Student: The target is a DUF3870 domain-containing protein from Bacillota: MDKRTLYITGEARTNMDNAITKIYGVFYMAFEVVEQTGEIVEVDCNATLELTRNFIRKLFLNHSILSESQFLEQEVSQRYYGSSGKAILAAYRDARQHYRQIVGQ

The starting nanobody, numbered sequentially along its chain, is: QVQLVESGGGLVQPGGSLRLSCAASGFTFSAFSMNWVRQPPGKGLEWVSGISASGNRSTYADSVEGRFTIIRDNDKKMVYLQMTSLKTEDTAVYYCARETVDLREYGDSGLEVEGQGTQVTVSS

The predicted pose of the binder on its target:
């Protein structure tokens, strides 16, 4: 097993009390990352459009979930203009924190 | 320990060019994305540009897009900022920075500024 990977999720619940949050539910992302480096080898999310899921994949694949965090956040902020952009950032940050805790940092 | 040493700043006229350099040591340079940030006189730090760990993708603040180019050399552990069409608004101390990996607050991923920076002054 030269490249052990981990399955890590993150979710965004920015406002559970408003009607829009209750109607649309929770946005979440799933990352498969190389344990030792944090390299994202797969990513998916619960967005309904295939185009959206594929675009998000293009943003994140082959970058480290941890050591490239500012780069990834700038890519989302500058290239994703859909209504869920803040949710993507929140879910990514949540997943990144889970990774940090798993690898002891 | 992480060390980032900036150089290449100076005094230049509007419309001029400068190339900033950053020498990195004390960490696995090729594993981190790298960034330039700047501090204009009397203001806080402002993000300027970032480059992925491999160097295959770069990002820019709107104010410098099309005028600045970030470049890295992983073999030499160097980051560069090629600046052209400089404006007086670009006057600042420039720092290179990487992401902190410290566990501080949940979701915090701030940039570490370790060097003294390099002064860029754009004036007539």
């Amino acid at each position: 097993m030269d490249k052990r990977t981990l399955y890590i999720t993150g979710e965004a619940r920015t406002n559970m009390d408003n009607a829009i949050t209750k109607i649309y539910g929770v946005f979440y992302m799933a990352f498969e990352v190389v344990e030792q480096t944090g390299e994202i080898v797969e990513v998916d999310c619960n967005a309904t459009l295939e185009l959206t899921r594929n675009f998000i994949r293009k943003l994140f694949l082959n970058h480290s979930i941890l050591s490239e965090s500012q780069f990834l956040e700038q890519e989302v902020s500058q290239r994703y203009y859909g209504s869920s952009g803040k949710a993507i950032l929140a879910a990514y940050r949540d997943a990144r924190q889970h990774y940090r805790q798993i690898v002891g940092q | 320990q992480v060390q980032l040493v900036e150089s290449g700043g100076g005094l230049v006229q509007p419309g001029g060019s400068l190339r900033l350099s950053c020498a990195a040591s004390g960490f696995t340079f090729s594993a981190f994305s790298m960034n330039w940030v700047r501090q204009p006189p009397g203001k806080g730090l402002e993000w300027v540009s970032g480059i992925s760990a491999s160097g295959n993708r770069s990002t820019y603040a709107d104010s410098v897009e099309g005028r600045f180019t970030i470049i890295r050399d992983n073999d030499k552990k160097m980051v560069y900022l090629q600046m052209t069409s400089l404006k007086t608004e670009d006057t600042a101390v420039y720092y290179c920075a990487r992401e902190t990996v410290d566990l501080r607050e949940y979701g915090d991923s701030g940039l570490e500024v370790e060097g003294q920076g390099t002064q860029v002054t754009v004036s007539s």

Tutor: All structures and changes in binding here are predictions, not measurements.

Student: What happens with the binder substitution Ser33 to His, in CDR1?

Tutor: Ser33 hydrogen bonds, backbone to backbone, with target Ser67 and rests against target Glu68. Histidine is predicted to be severely damaging, so the starting design remains our template. No reliable complex emerges, probably because the ring needs more room than the closely paired backbones leave.

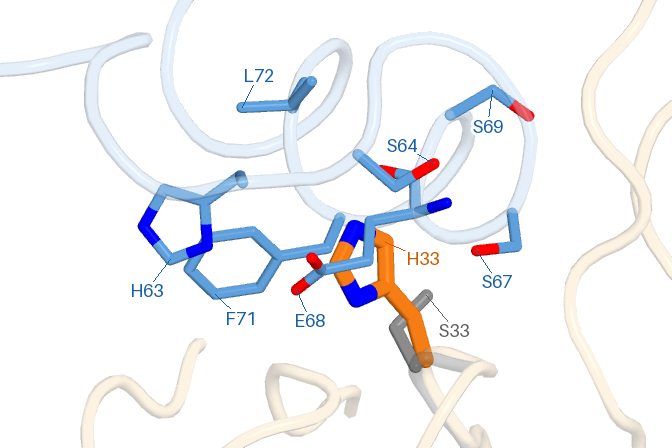
Binder Ser33 to His is laid onto the template's pose, with the old side chain gray, the new one orange, and target residues including Ser67 and Glu68 blue. These views use one predicted model apiece and draw its polar contacts as dashes; the discussion ignores those that don't recur across predictions.

Student: How about changing binder Ala53 to Ile together with Ser109 to Asp?

Tutor: Ala53, in CDR2, touches target Glu68 and bonds to it through the backbone, while Ser109, in CDR3, only grazes target Ser69 and Arg96. The pair is expected to reduce affinity sharply and is dropped. The binding geometry becomes uncertain. Isoleucine may crowd Glu68, but either substitution could be responsible.

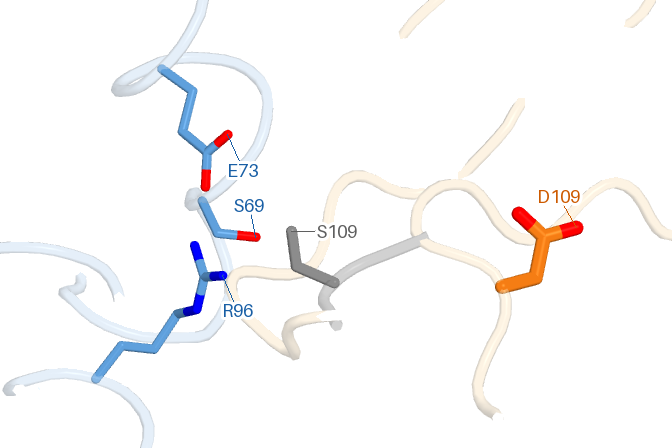
Binder Ser109 to Asp is overlaid on the template's pose near target Ser69, Glu73 and Arg96.

Student: Binder Ser52 lies against target Phe71. What does Ser52 to Thr do?

Tutor: It is predicted to diminish binding greatly, and serine stays. The candidate has no dependable placement on the target. Threonine adds just a methyl group, which suggests that the fit beside the aromatic ring is too tight for a branched side chain.

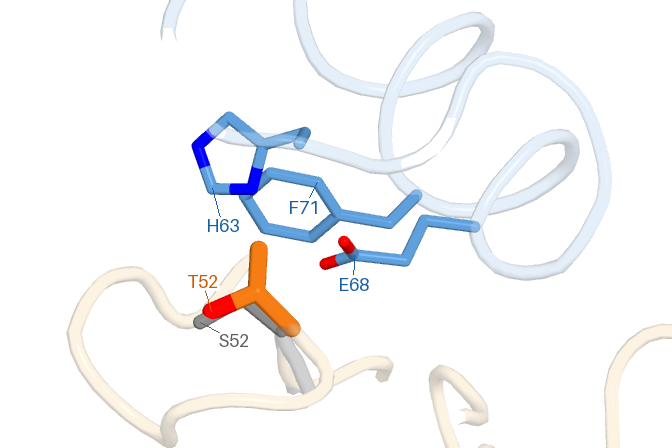
Binder Ser52 to Thr is superimposed on the template's pose beside target His63, Glu68 and Phe71.

Student: And Glu99 to Val, at the start of the binder's CDR3?

Tutor: Glu99 lies along target Ser67 through Gln70 and hydrogen bonds to the backbone of Gln70. Valine is expected to hurt badly, so it is set aside. No convincing complex is available to inspect, but a carboxylate suits the exposed backbone amides where a helix begins, and valine's side chain cannot accept their hydrogen bonds.

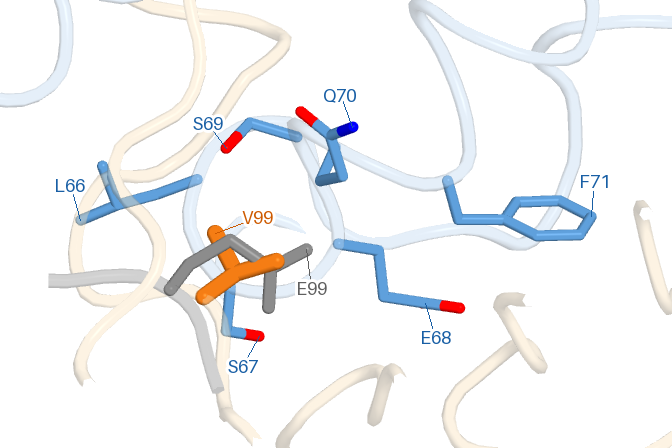
Binder Glu99 to Val is placed on the template's pose alongside target Ser67, Glu68, Ser69 and Gln70.

Student: Further along CDR3, Leu103 leans on target Arg100. What about Leu103 to Ile?

Tutor: That is predicted to be tolerated, with no real gain, and the template stands. Isoleucine only brushes target Arg100 and Gln105, so leucine's closer packing seems to contribute little.

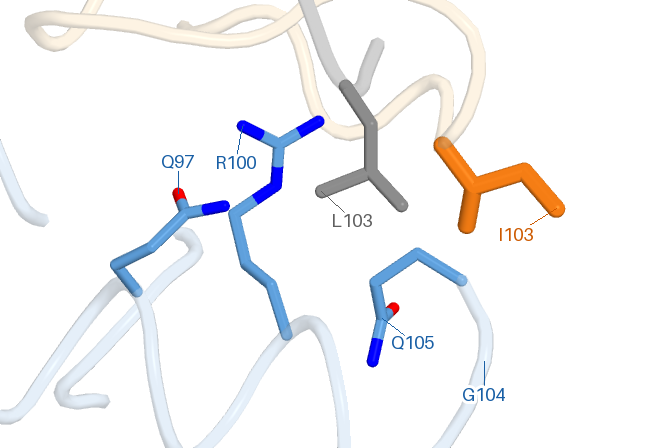
Binder Leu103 to Ile is shown with target Gln97, Arg100 and Gln105.

Student: How does Arg57 to Ala fare, in the binder's CDR2?

Tutor: Arg57 hydrogen bonds to target His63 and the backbones of Lys58 and Leu59, and contacts Leu59, His63 and Phe71. It also forms a salt bridge with target Glu75, though the like-charged Arg79 is nearby. Alanine is expected to reduce affinity drastically and is not kept. The complex cannot be modelled with confidence, presumably because a methyl group cannot replace that network.

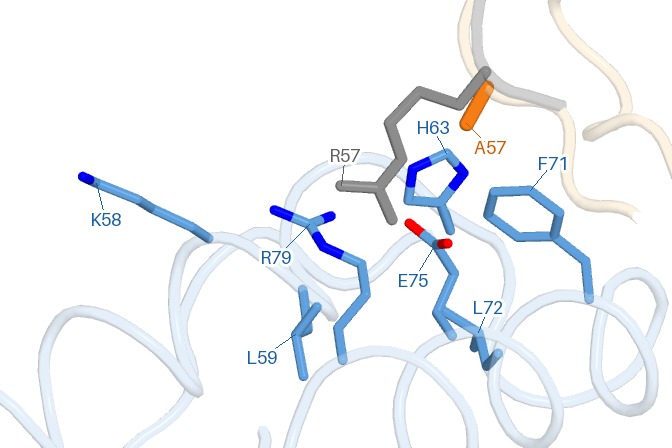
Binder Arg57 to Ala is laid onto the template's pose among target Lys58, Leu59, His63, Phe71 and Glu75.

Student: Binder Arg104, in CDR3, has only marginal contact with target Arg100. What comes of Arg104 to Asp?

Tutor: It is expected to enhance affinity, and this candidate becomes the template. Asp104 itself just skims target Gln97, but binder Asp102 gains a salt bridge with target Arg100, and binder Leu103 settles against target Leu66 and Arg96. Replacing a positive charge with a negative one plausibly lets the loop approach this arginine-rich helix.

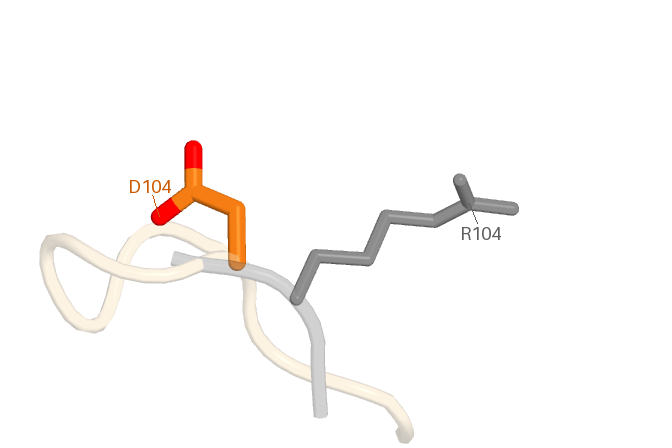
Binder Arg104 to Asp is shown with no target residue close enough to draw.

Student: What about binder Thr59 to Val, on the strand leaving CDR2?

Tutor: Thr59 sits against target Phe71, Gln74 and Glu75. Valine is predicted to boost binding and is carried forward. It keeps Phe71 and Gln74 and touches target Gln78 in place of Glu75. The shapes are nearly identical, so a methyl probably suits this partly aromatic surface better than a hydroxyl does.

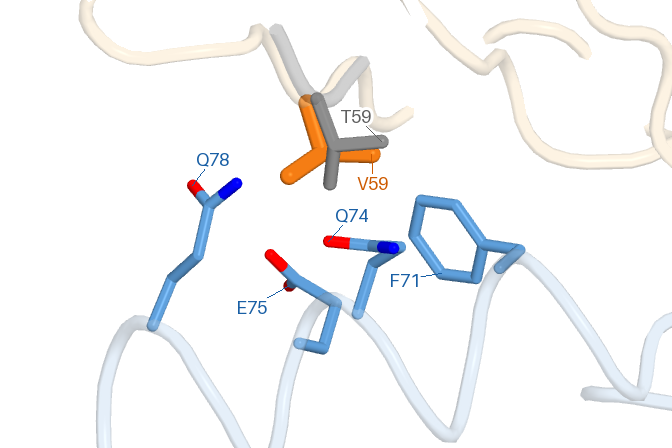
Binder Thr59 to Val appears with target Phe71, Gln74, Glu75 and Gln78.

Student: Suppose the binder takes both Thr100 to Asn and Leu103 to Ser?

Tutor: Thr100 has no persistent target contact, while Leu103 now touches target Leu66, Arg96, Gln97 and Arg100. The combination is predicted to be advantageous, and both enter the template.

Ser103 makes a backbone hydrogen bond to target Arg100, whose salt bridge passes from binder Asp102 to Asp104. Binder Tyr106 meets target Arg93, binder Glu99 shifts a hydrogen bond from the backbone of target Glu68 to that of Gln70, and binder Arg57 loses its packing against target Glu75. CDR3 seems to resettle, though neither substitution can be credited alone.

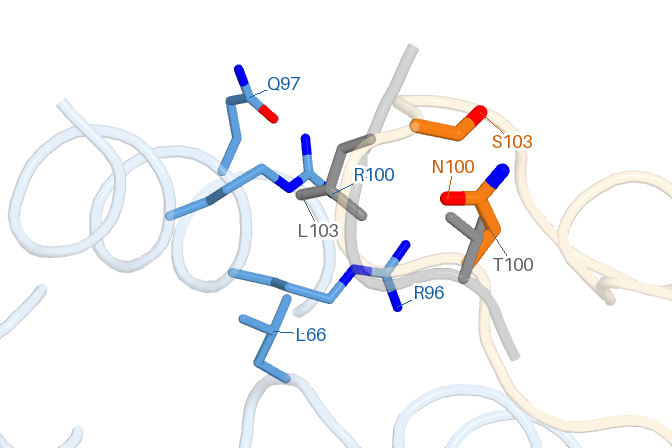
Binder Thr100 to Asn and Leu103 to Ser are shown with target Leu66, Arg96, Gln97 and Arg100.

Student: Back in CDR1, Ala31 makes a backbone hydrogen bond to target Ser67. Does Ala31 to Asp matter?

Tutor: It is expected to leave affinity about the same, so the template keeps alanine. Aspartate makes the same bond, which likely depends little on the side chain.

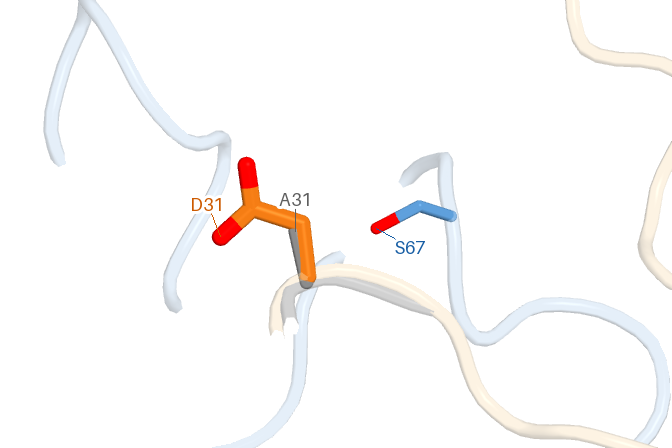
Binder Ala31 to Asp is drawn beside target Ser67.

Student: Binder Val59 touches target Phe71, Gln74 and Gln78. What does Val59 to Thr do in this template?

Tutor: The reversal is expected to hurt, and valine stays. Threonine again contacts target Glu75 instead of Gln78. The comparison agrees in both directions, supporting a preference for a nonpolar side chain here.

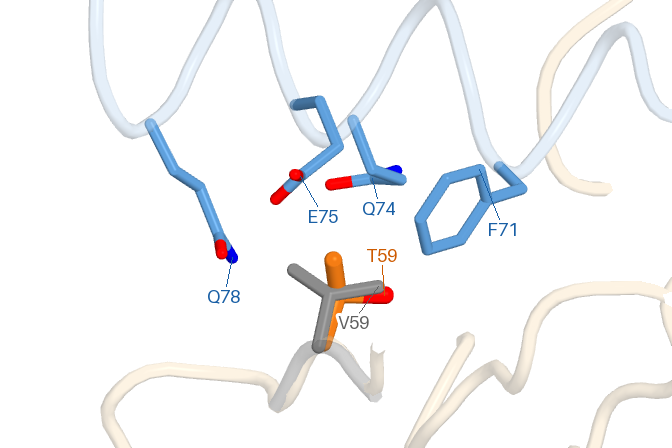
Binder Val59 to Thr is shown against target Phe71, Gln74, Glu75 and Gln78.

Student: And binder Ala31 to Ser, where the backbone bonds to target Ser67?

Tutor: Serine is predicted to be tolerated without advantage and is not adopted. The bond to Ser67 persists. Binder Ser103 loses its backbone hydrogen bond to target Arg100, apparently at little cost.

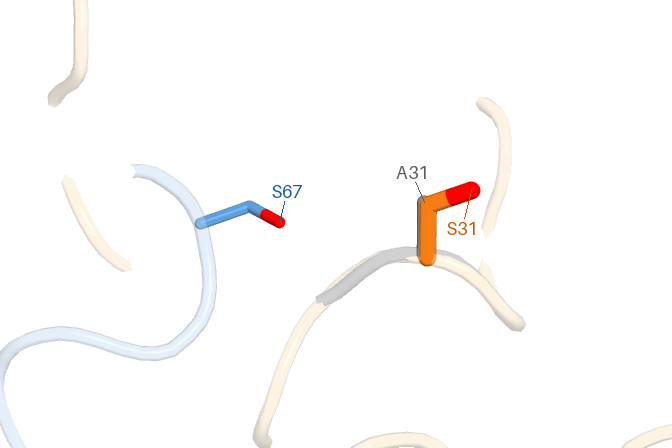
Binder Ala31 to Ser appears next to target Ser67.

Student: What is the prediction for binder Arg57 to Phe?

Tutor: Arg57 still lies against target His63 and Phe71, with its hydrogen bonds to Lys58, Leu59 and His63 and its salt bridge to Glu75. Phenylalanine is predicted to diminish binding steeply, so arginine remains. The ring preserves the packing but none of those polar bonds, and binder Tyr106 parts from target Arg93. Taken with alanine, this suggests that the position needs arginine's charge and hydrogen bond donors, and that bulk is not enough.

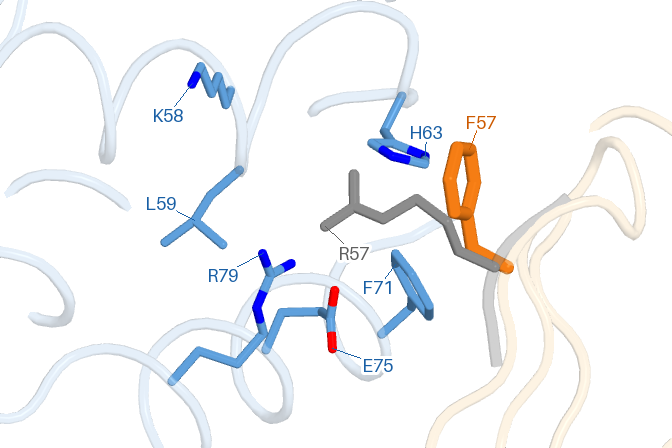
Binder Arg57 to Phe is shown among target Lys58, Leu59, His63, Phe71 and Glu75.

Student: Binder Asp108, in CDR3, scarcely reaches target Gln70. How does Asp108 to Leu turn out?

Tutor: It is expected to help, and it joins the template. Leucine also scarcely reaches Gln70, so its own contacts do not explain the result. Elsewhere, binder Asn100 and Asp102 gain backbone hydrogen bonds to target Arg96 and Arg100, respectively, and binder Val101 meets target Ser67. Binder Glu99 stops packing against Gln70, and binder Ser103 loses its bond to Arg100. The effect may come through the loop's shape.

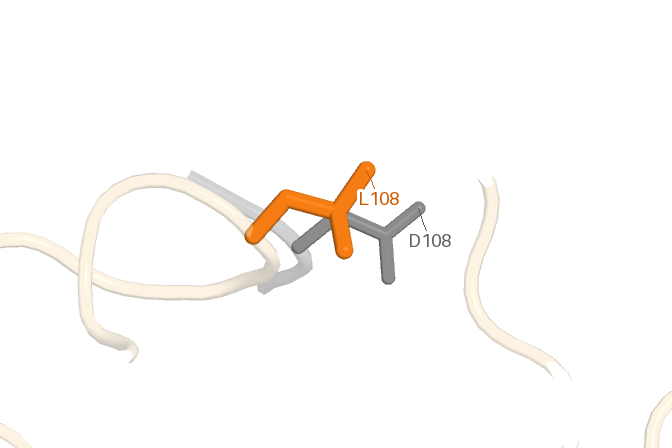
Binder Asp108 to Leu is shown with no target residue within drawing range.

Student: What about binder Ser33 to Ala, where serine pairs with the backbone of target Ser67 and touches Glu68?

Tutor: Little change in affinity is expected, and the template is unaltered. Alanine keeps both interactions, and binder Arg57 regains packing against target Glu75. Considering histidine too, small size appears to matter more here than the hydroxyl.

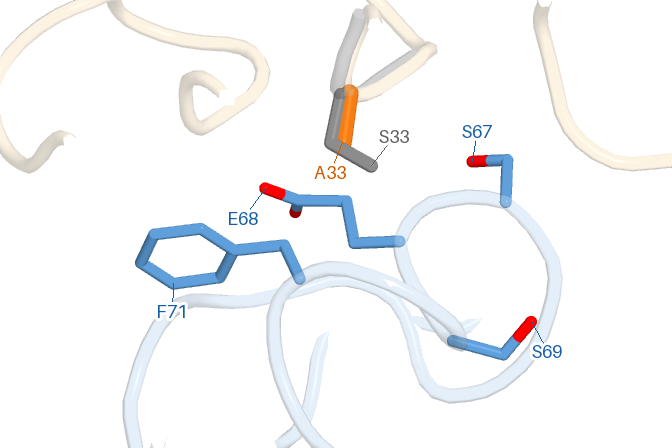
Binder Ser33 to Ala is drawn with target Ser67, Glu68, Ser69 and Phe71.

Student: Binder Gly50, at the base of CDR2, has no consistent contact with the target. What follows from Gly50 to Leu?

Tutor: It is predicted to be highly damaging, and glycine is retained. No trustworthy bound arrangement results. Leucine may collide with nearby target Gln70 and Phe71 or disturb the nanobody's own packing, since a position without contacts need not have room to spare.

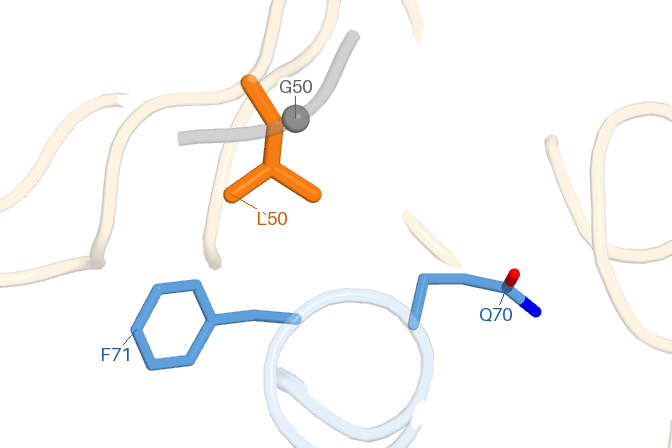
Binder Gly50 to Leu is overlaid on the template's pose near target Gln70 and Phe71.

Student: With Leu108 in place, binder Ala31 still bonds to target Ser67. How does Ala31 to Asp fare now?

Tutor: It is expected neither to help nor to hurt, and alanine stays. The backbone hydrogen bond survives again, consistent with a side chain that has little role in the interface.

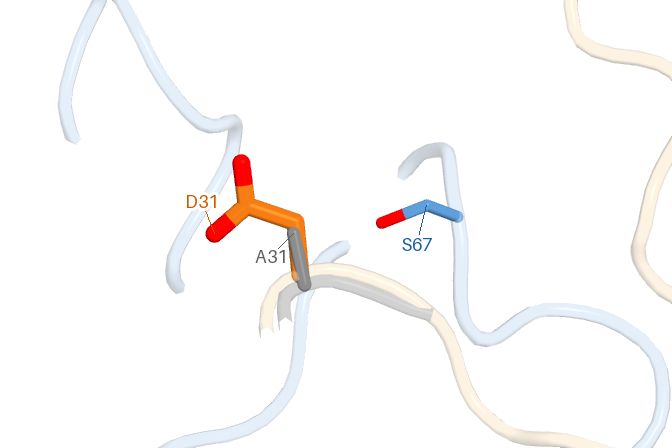
Binder Ala31 to Asp is shown close to target Ser67.

Student: Which candidate is best overall?

Tutor: The one carrying Thr59 to Val, Thr100 to Asn, Leu103 to Ser, Arg104 to Asp and Asp108 to Leu. Together these are expected to enhance affinity greatly over the start. Its sequence is: QVQLVESGGGLVQPGGSLRLSCAASGFTFSAFSMNWVRQPPGKGLEWVSGISASGNRSVYADSVEGRFTIIRDNDKKMVYLQMTSLKTEDTAVYYCARENVDSDEYGLSGLEVEGQGTQVTVSS

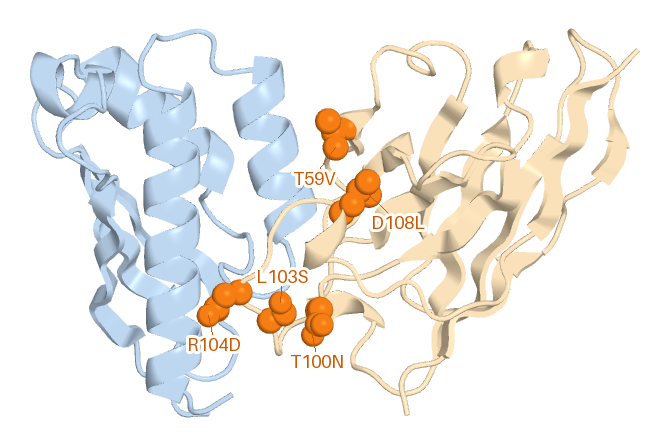
The whole final complex shows the target in pale blue and the binder in pale orange, with side chains that differ from the start as orange spheres.

Student: So what does this target want from a binder?

Tutor: The predictions favor polar anchors at binder positions 57 and 99: arginine to reach target Glu75 and the backbone around Leu59, and glutamate to bond with the target backbone at Ser69 and Gln70. They favor nonpolar valine at binder position 59, against target Phe71, Gln74 and Gln78. Binder positions 31, 33 and 53 hold target Ser67 and Glu68 through backbone bonds, with alanine, serine or aspartate acceptable at 31 and serine or alanine at 33.

In CDR3, which faces target Arg93, Arg96 and Arg100, they favor aspartate over arginine at 104, Asn100 and Ser103 as a pair, and leucine over aspartate at 108, so negative charge is not preferred everywhere. They argue against replacing the anchors with nonpolar residues, and against adding bulk at binder positions 33, 50, 52 and possibly 53, where small side chains appear to let the surfaces meet.